Researcher: The site is a mostly helical surface where greasy side chains lie among histidines and carboxylates, so a binder has to cover nonpolar patches without stranding polar groups. The target is an Hpt domain protein from Acaryochloris, and the binder is a 66-residue minibinder.

Target: MNSWPSITPISIDRTLLHEYSDGDRNFEQELLHLFVDDTQQHLANLKAAISDQNFDIATREAHHIKGASAHVGAVAMFAIAAEIETLIKQKSTSPSLPLLSQLETAYQDVIGMTEQWDQESTTLS

Starting binder: MTKEEILKIWREAAKKAMLEAGYLTEDNLEDFDEGFESLAESYPDSVIERFEKNHPRIVKEFKEEQ

Predicted starting complex, target first:
Amino acid sequence: MNSWPSITPISIDRTLLHEYSDGDRNFEQELLHLFVDDTQQHLANLKAAISDQNFDIATREAHHIKGASAHVGAVAMFAIAAEIETLIKQKSTSPSLPLLSQLETAYQDVIGMTEQWDQESTTLS
Amino acid sequence: MTKEEILKIWREAAKKAMLEAGYLTEDNLEDFDEGFESLAESYPDSVIERFEKNHPRIVKEFKEEQ
């Protein structure tokens, strides 16, 4: 649990990512890049589907982002995408808009951490 | 091991870690599998093979649970 007003968890749980990779930092770096590249399109698709009130597509895209976030321990995105998916299944698009904004912010945080990870990997090589 | 076998091990390891950390509950375990598999479909074979080669502890733990 983090200490700021949002109940949003940390951007990446590094302990989870370490468990998946057995401490292989180059593998962790590759997974983060694969996630970031994959999620860019799915996040754009989710935004469009919510705007169009296409509940089937919005559900699938939120579900994908939720599952993909688990690959890298992006637990904030996991939690936010799960909540968006729940709201969309209830056909509640207006309440999902603040969560979509939070999801976009969490995604940018993951991008920033991926870049920091790249710098750390180069230094430690 | 086949790509499918390696992915199953990886998925189960990730699911176990998420469950133990409190990010999953028993109610959404099957839901996790579908999302995990969706991204995994885009992985190059080399990424899958690297998981097996570089992470024998996780593979061993999974096989011991069988």
């Amino acid at each position: 649990m983090n200490s700021w007003p949002s109940i949003t968890p940390i951007s990446i749980d590094r302990t989870l990512l370490h468990e998946y990779s057995d401490g292989d930092r180059n593998f962790e770096q590759e997974l983060l890049h694969l996630f970031v590249d994959d999620t860019q399109q799915h996040l754009a698709n989710l935004k469009a589907a919510i705007s169009d009130q296409n509940f089937d597509i919005a559900t699938r895209e939120a579900h994908h982002i939720k599952g993909a976030s688990a690959h890298v321990g992006a637990v904030a995105m996991f939690a936010i995408a799960a909540e968006i998916e729940t709201l969309i299944k209830q056909k509640s698009t207006s309440p999902s808009l603040p969560l979509l904004s939070q999801l976009e912010t969490a995604y940018q945080d993951v991008i920033g951490m991926t870049e920091q990870w790249d710098q750390e990997s180069t230094t430690l090589s | 091991m086949t790509k499918e076998e390696i992915l199953k091990i990886w998925r189960e390891a990730a699911k176990k870690a998420m469950l133990e950390a409190g990010y999953l509950t028993e109610d959404n375990l099957e839901d996790f599998d579908e999302g995990f598999e969706s991204l995994a479909e885009s992985y190059p074979d080399s990424v899958i093979e690297r998981f097996e080669k570089n992470h024998p502890r996780i593979v061993k733990e999974f096989k011991e649970e069988q």

Modeller: Every structure and outcome here is predicted, and none is measured. Each design mutates the binder and is compared with the running best, initially this starting sequence.

Researcher: What does Met18Phe/Gly35Ala/Tyr43Leu/His55Asn do to the strength of the complex?

Modeller: It is predicted to strengthen it, and this becomes the running best. In the binder's first helix, Met18 touches only target Phe78, whereas Phe18 also reaches Leu16, Ala70 and Val75. Ala35 keeps a backbone hydrogen bond to target His63 and adds packing. Leu43 gives up tyrosine's hydrogen bond to target His71, and Asn55 bonds to the backbone of target Tyr20 instead of Ser21. The better-filled hydrophobic patch may help, but the credit can't be divided.

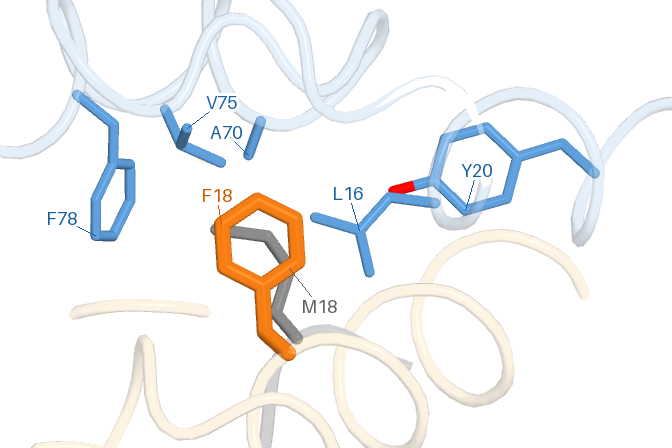
Met18Phe beside target Leu16, Ala70, Val75 and Phe78, with the old side chain gray, the new one orange and target residues blue. Here and below, any dashes link polar atoms that lie close in one sampled model; the description keeps to bonds found in a majority of the models.

Researcher: Does Phe36Lys/Pro44Met/Asn54Gln/Arg57Asn leave binding intact?

Modeller: No, predicted binding is severely impaired, with no reliable placement of the binder. In the running best, Phe36 lies against target Ala70 and His71, Pro44 against Leu34, and Asn54 hydrogen-bonds to Asp24; binder Arg57 has no stable partner. Replacing a packed ring with a charge is a plausible culprit, though not an isolated one.

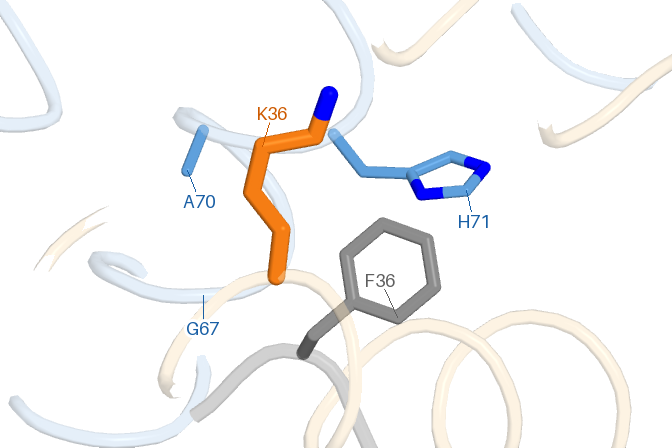
Phe36Lys with target Gly67, Ala70 and His71.

Researcher: Does Tyr23Lys/Ala35Gln/Ser38Ala/Asn54Asp strengthen the binder's hold?

Modeller: No, the modelled hold is far weaker, and again the pose is uncertain. Beforehand, Tyr23 hydrogen-bonds to target Asp13, Ala35 and Ser38 sit against target His63 and His64, and Asn54 bonds to target Asp24. Aspartate there could repel Asp24, but any of these mutations might contribute.

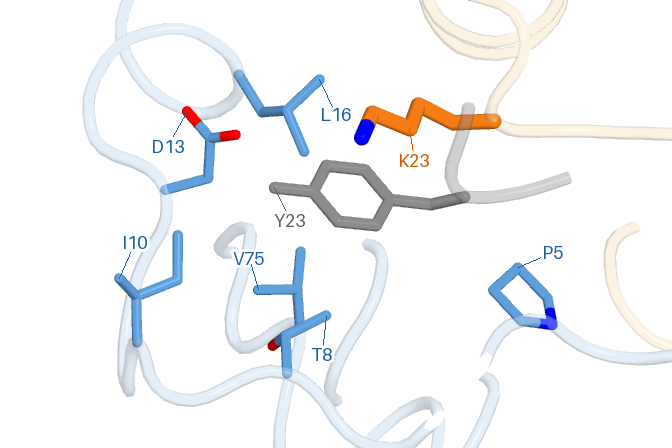
Tyr23Lys, laid onto the earlier design's pose, near target Asp13, Leu16 and Val75.

Researcher: Which direction does binding move with Asp27Glu?

Modeller: Nowhere; the prediction stays flat, so it isn't kept. Binder Asp27 is a loop residue without a steady partner, and the longer glutamate only grazes target Ser3. The position seems peripheral.

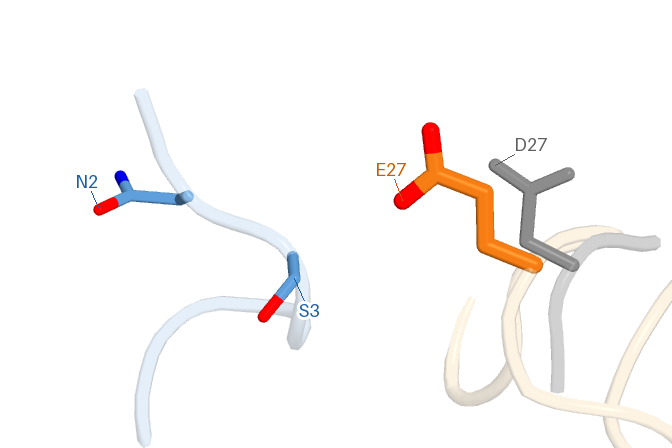
Asp27Glu near target Asn2 and Ser3.

Researcher: What does Ala14Thr do to the complex?

Modeller: Nothing notable in the prediction, and alanine stays. This first-helix position already rests on target Tyr20. Threonine adds a hydrogen bond to it and touches target Ala70, while binder Phe36 loses its own Ala70 contact. The gains and losses may cancel.

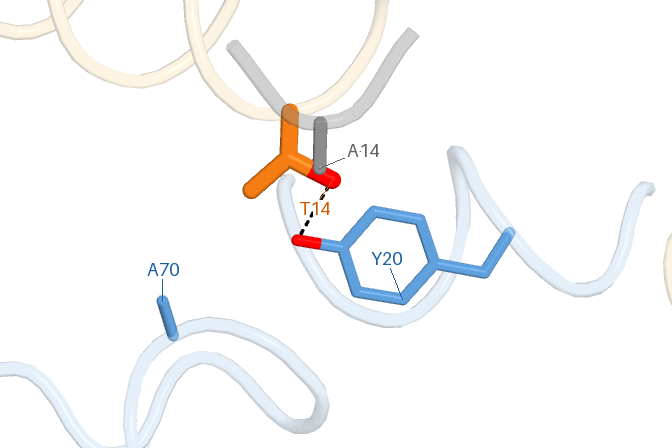
Ala14Thr with target Tyr20 and Ala70.

Researcher: Does binding survive Leu39Ala?

Modeller: Yes, and it is predicted to improve, giving a new running best. Leu39, in the second helix, presses on target Asp38, Ala68 and His71. Alanine sits against Gly67 and Ala68, and binder Leu43 now packs against target His71. A methyl group probably lets the helix settle closer to those small target residues, and it removes a greasy group from beside a carboxylate.

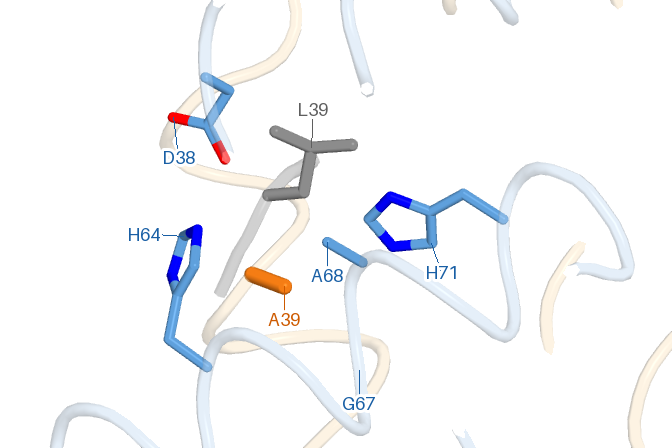
Leu39Ala with target Asp38, Gly67, Ala68 and His71.

Researcher: Does Ala17Leu tighten the binder's grip?

Modeller: Yes, the computed grip is stronger, and the mutation is carried forward. From the first helix, Ala17 scarcely reaches target Leu16 and Glu19, while leucine lies against both. It likely fills a gap with nonpolar surface. Binder Leu24 and Asn28 also gain contact with target Trp4, and binder Thr25 with target Pro5.

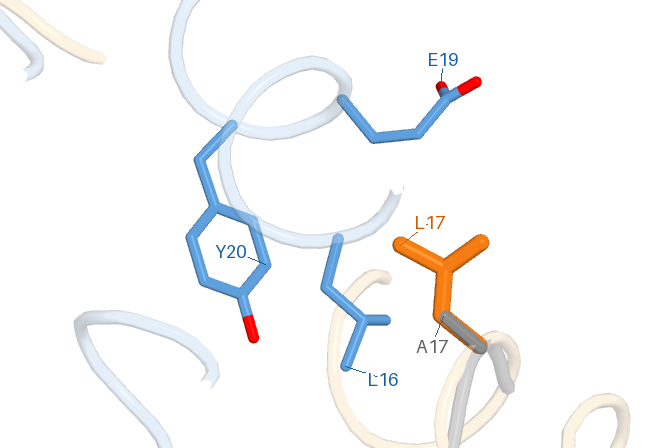
Ala17Leu with target Leu16, Glu19 and Tyr20.

Researcher: Which way does binding go with Ala14Pro/Ala35Ile/Leu43Met/Phe51Leu?

Modeller: Steeply downward in the prediction. Pro14 still touches target Tyr20, but proline tends to disrupt a helix. Ile35 loses the backbone bond to target His63 and meets Lys66 and Phe78 instead. Met43 lets go of target His71, and Leu51 trades target Tyr20 for Phe27. The contacts with target Trp4 and Pro5 vanish too. No single cause can be picked out.

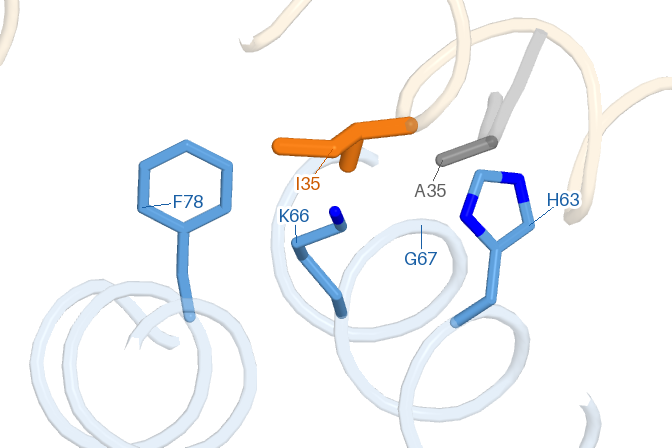
Ala35Ile with target His63, Lys66, Gly67 and Phe78.

Researcher: How does Tyr23Leu affect the strength of the complex?

Modeller: The model has it weakening. Tyr23 reaches from a binder loop to hydrogen-bond with target Asp13 and pack against Asp13, Leu16 and Val75. Leucine keeps only Val75. Hydrophobicity alone seems insufficient where tyrosine offers both a long ring and a polar tip.

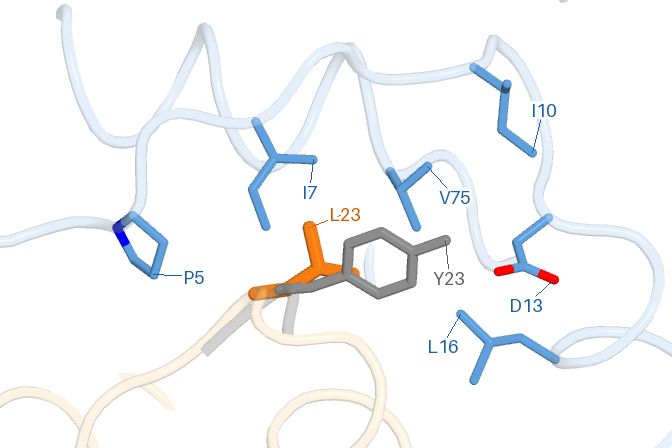
Tyr23Leu with target Asp13, Leu16 and Val75.

Researcher: Does Leu43Glu leave binding intact?

Modeller: No, it impairs predicted binding. Both side chains reach from a loop to target His71, and glutamate even adds a hydrogen bond to it. The contacts don't explain the loss, though stripping water from a carboxylate near target Leu34 may cost more than that bond returns.

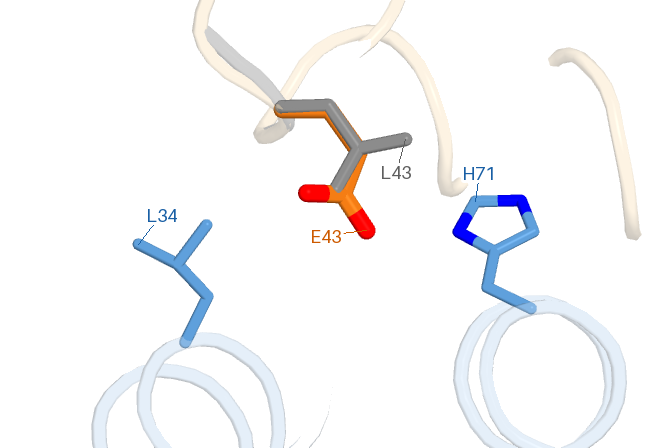
Leu43Glu with target Leu34 and His71.

Researcher: Does Tyr23Lys on its own strengthen the hold?

Modeller: No, binding is expected to get weaker. Lysine might in principle pair with target Asp13, but no salt bridge appears. Like leucine, it keeps only target Val75, and binder Ala14, Leu17 and Leu24 each lose contacts. Both replacements suggest that tyrosine's ring and hydroxyl help seat this region.

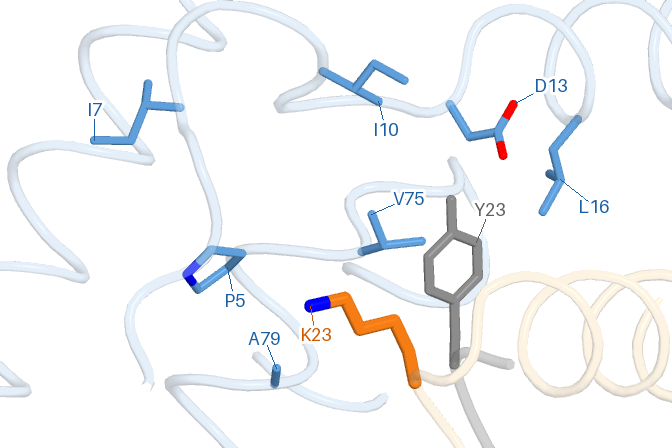
Tyr23Lys with target Asp13, Leu16 and Val75.

Researcher: Which direction does binding move with Leu17Ala/Ala35Gly/Ala39Leu/Asn55Phe?

Modeller: Far downward, by the prediction. Ala17 only brushes target Leu16, Gly35 keeps its backbone bond to target His63 but loses the packing, and Leu39 leaves target Gly67 for His71. Phe55 swaps the bond to target Tyr20's backbone for contact with Tyr20, Ser21 and Asp22. This undoes the separately favorable mutations at 17 and 39, so several losses probably add up.

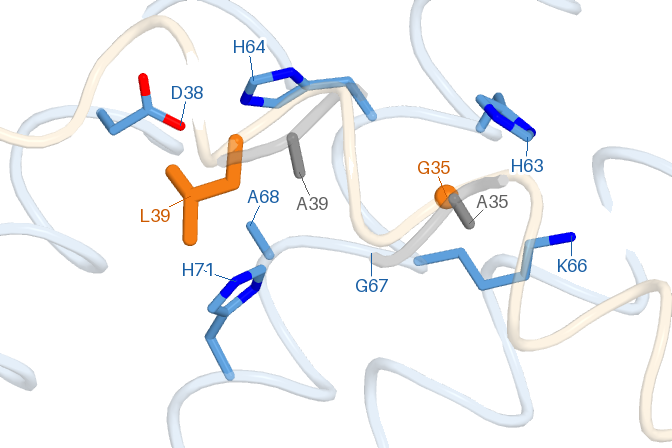
Ala39Leu and Ala35Gly with target His63, Gly67, Ala68 and His71.

Researcher: What does Ala39Pro do to the strength of the complex?

Modeller: It weakens the modelled complex. Proline keeps alanine's contacts with target His64, Gly67 and Ala68 and adds His71, so lost contact isn't the reason. It lacks the backbone NH that a helix uses, and its ring may crowd a spot where leucine also does worse than alanine.

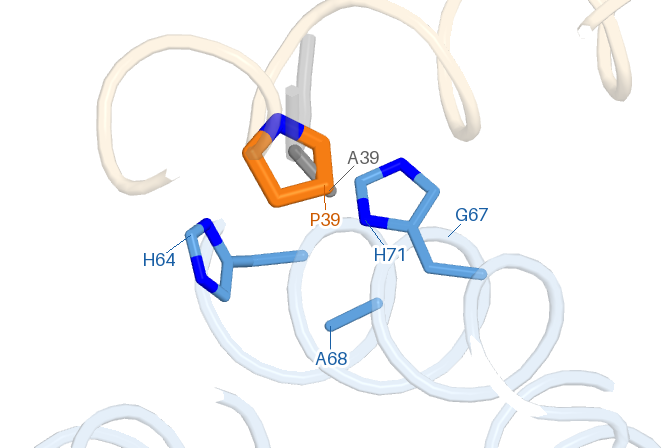
Ala39Pro with target His64, Gly67, Ala68 and His71.

Researcher: Is binding preserved with Leu24Val?

Modeller: Yes, it is essentially untouched in the prediction, and leucine stays. This binder loop position moves from target Trp4 to target Phe78. Exchanging one aromatic neighbor for another appears to be an even trade.

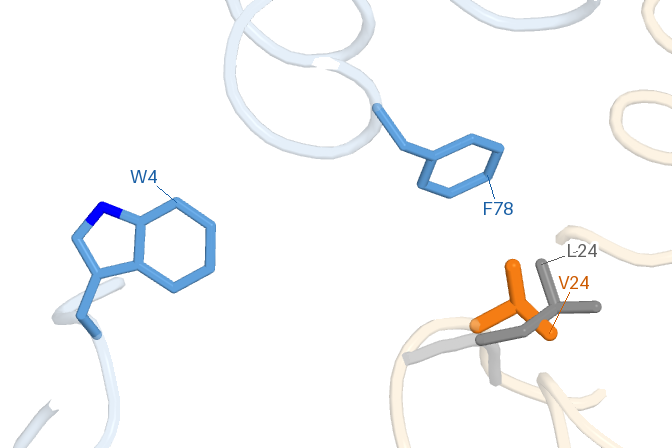
Leu24Val with target Trp4 and Phe78.

Researcher: Does Asn55Phe alone strengthen the binder's hold?

Modeller: No, predicted binding gets weaker. Phenylalanine lies against target Glu19 and Tyr20, but cannot replace the hydrogen bond that this loop asparagine makes to Tyr20's backbone. Neighboring binder Asn54 also loses its bond to target Asp24. This edge of the site seems to prefer polar partners.

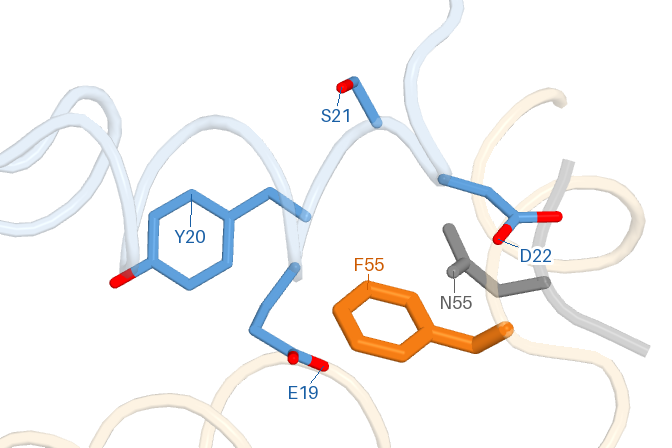
Asn55Phe with target Glu19, Tyr20, Ser21 and Asp22.

Researcher: Which way does binding go with Ala35Lys?

Modeller: Sharply downward in the model, which no longer settles on a pose. Ala35 holds the second helix close enough to target His63 for a backbone hydrogen bond. Lysine probably lacks room, and would bring its charge near target Lys66. Crowding also fits the poor designs containing glutamine or isoleucine here, although those carry other mutations.

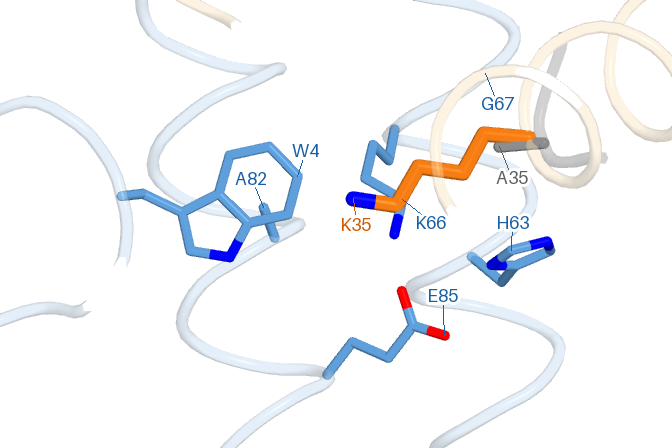
Ala35Lys, laid onto the earlier design's pose, near target His63, Lys66 and Gly67.

Researcher: What does Phe18Ile do to the complex?

Modeller: It is predicted to weaken it greatly. Isoleucine keeps target Ala70 and Phe78 but loses Leu16 and Val75, and binder Tyr23 comes away from target Asp13 and Leu16. The shorter, branched side chain apparently can't span the patch as the flat ring does, and the loss spreads to its neighbor.

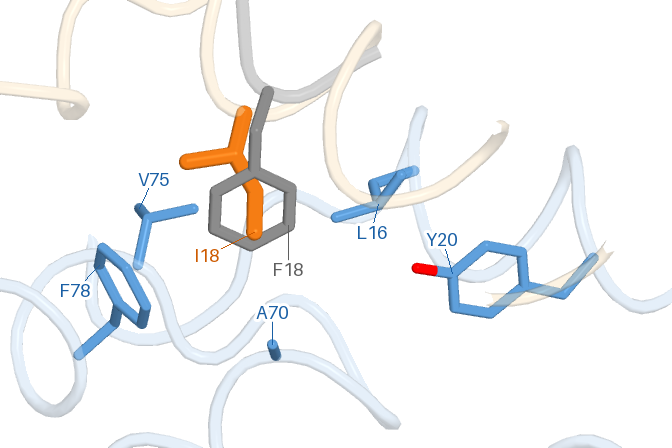
Phe18Ile with target Leu16, Ala70, Val75 and Phe78.

Researcher: Does Glu34Asp/Val47Glu/Arg50Ala/Asn54Ala leave binding intact?

Modeller: No, computed binding suffers. Asp34 gains a hydrogen bond to target His63, which Glu34 hardly touches. In the third helix, however, Glu47 puts a negative charge beside target Glu30, Ala50 gives up salt bridges to target Asp24 and Glu30, and Ala54 loses the bond to Asp24. A poorer charge match is the likely explanation, though the mutations aren't separated.

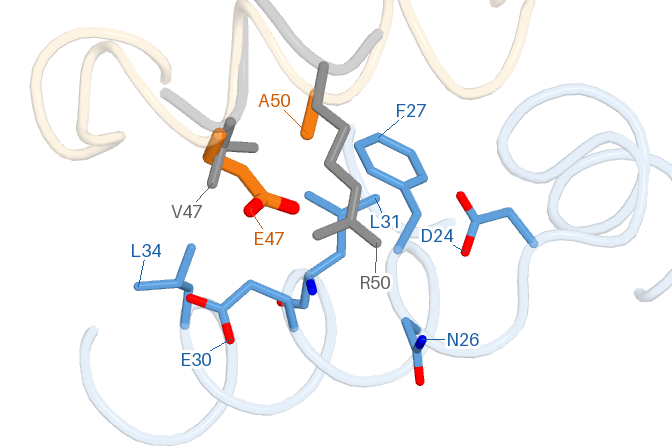
Val47Glu and Arg50Ala with target Asp24, Phe27, Glu30 and Leu34.

Researcher: Which design comes out best overall?

Modeller: The one carrying Ala17Leu/Met18Phe/Gly35Ala/Leu39Ala/Tyr43Leu/His55Asn. It is predicted to bind far better than the start, and its interface is modelled with confidence.

Final binder: MTKEEILKIWREAAKKLFLEAGYLTEDNLEDFDEAFESAAESLPDSVIERFEKNNPRIVKEFKEEQ

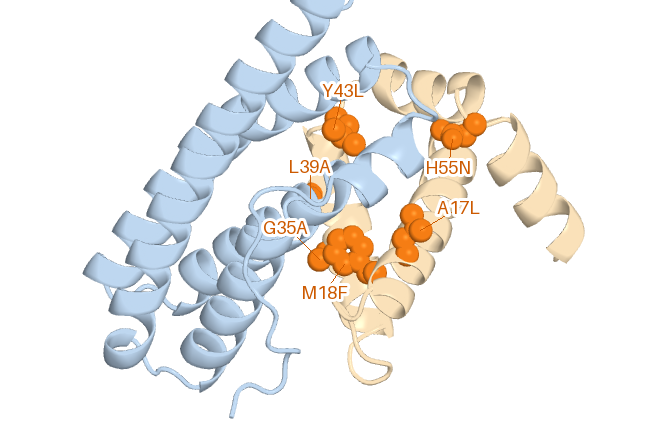
The final complex, with the target pale blue, the binder pale orange and side chains that differ from the start as orange spheres.

Researcher: So what does this target want from a binder?

Modeller: The predictions favor broad nonpolar cover around target Leu16, Ala70, Val75 and Phe78: phenylalanine at binder position 18, leucine beside it at 17, and tyrosine at 23, whose hydroxyl reaches target Asp13. Where the second helix crosses target His63, Gly67 and Ala68, they favor small side chains, with alanine at 35 and 39. At target His71, leucine at 43 does better than glutamate.

The polar edge suits asparagine at 55, bonded to the target backbone. Binder Phe36 on target Ala70 and His71, and binder Val47, Arg50 and Asn54 around target Asp24, Phe27 and Glu30, also look worth keeping, although that evidence comes only from combined mutations. Binder positions 14, 24 and 27 tolerate modest changes.

The predictions argue against bulk at 35 or 39, proline in the contacting helices, replacing the rings at 18 or 23, and probably negative charge facing the target's acidic residues. An extra hydrogen bond is no guarantee of improvement, since those at 14 and 43 bring no predicted gain.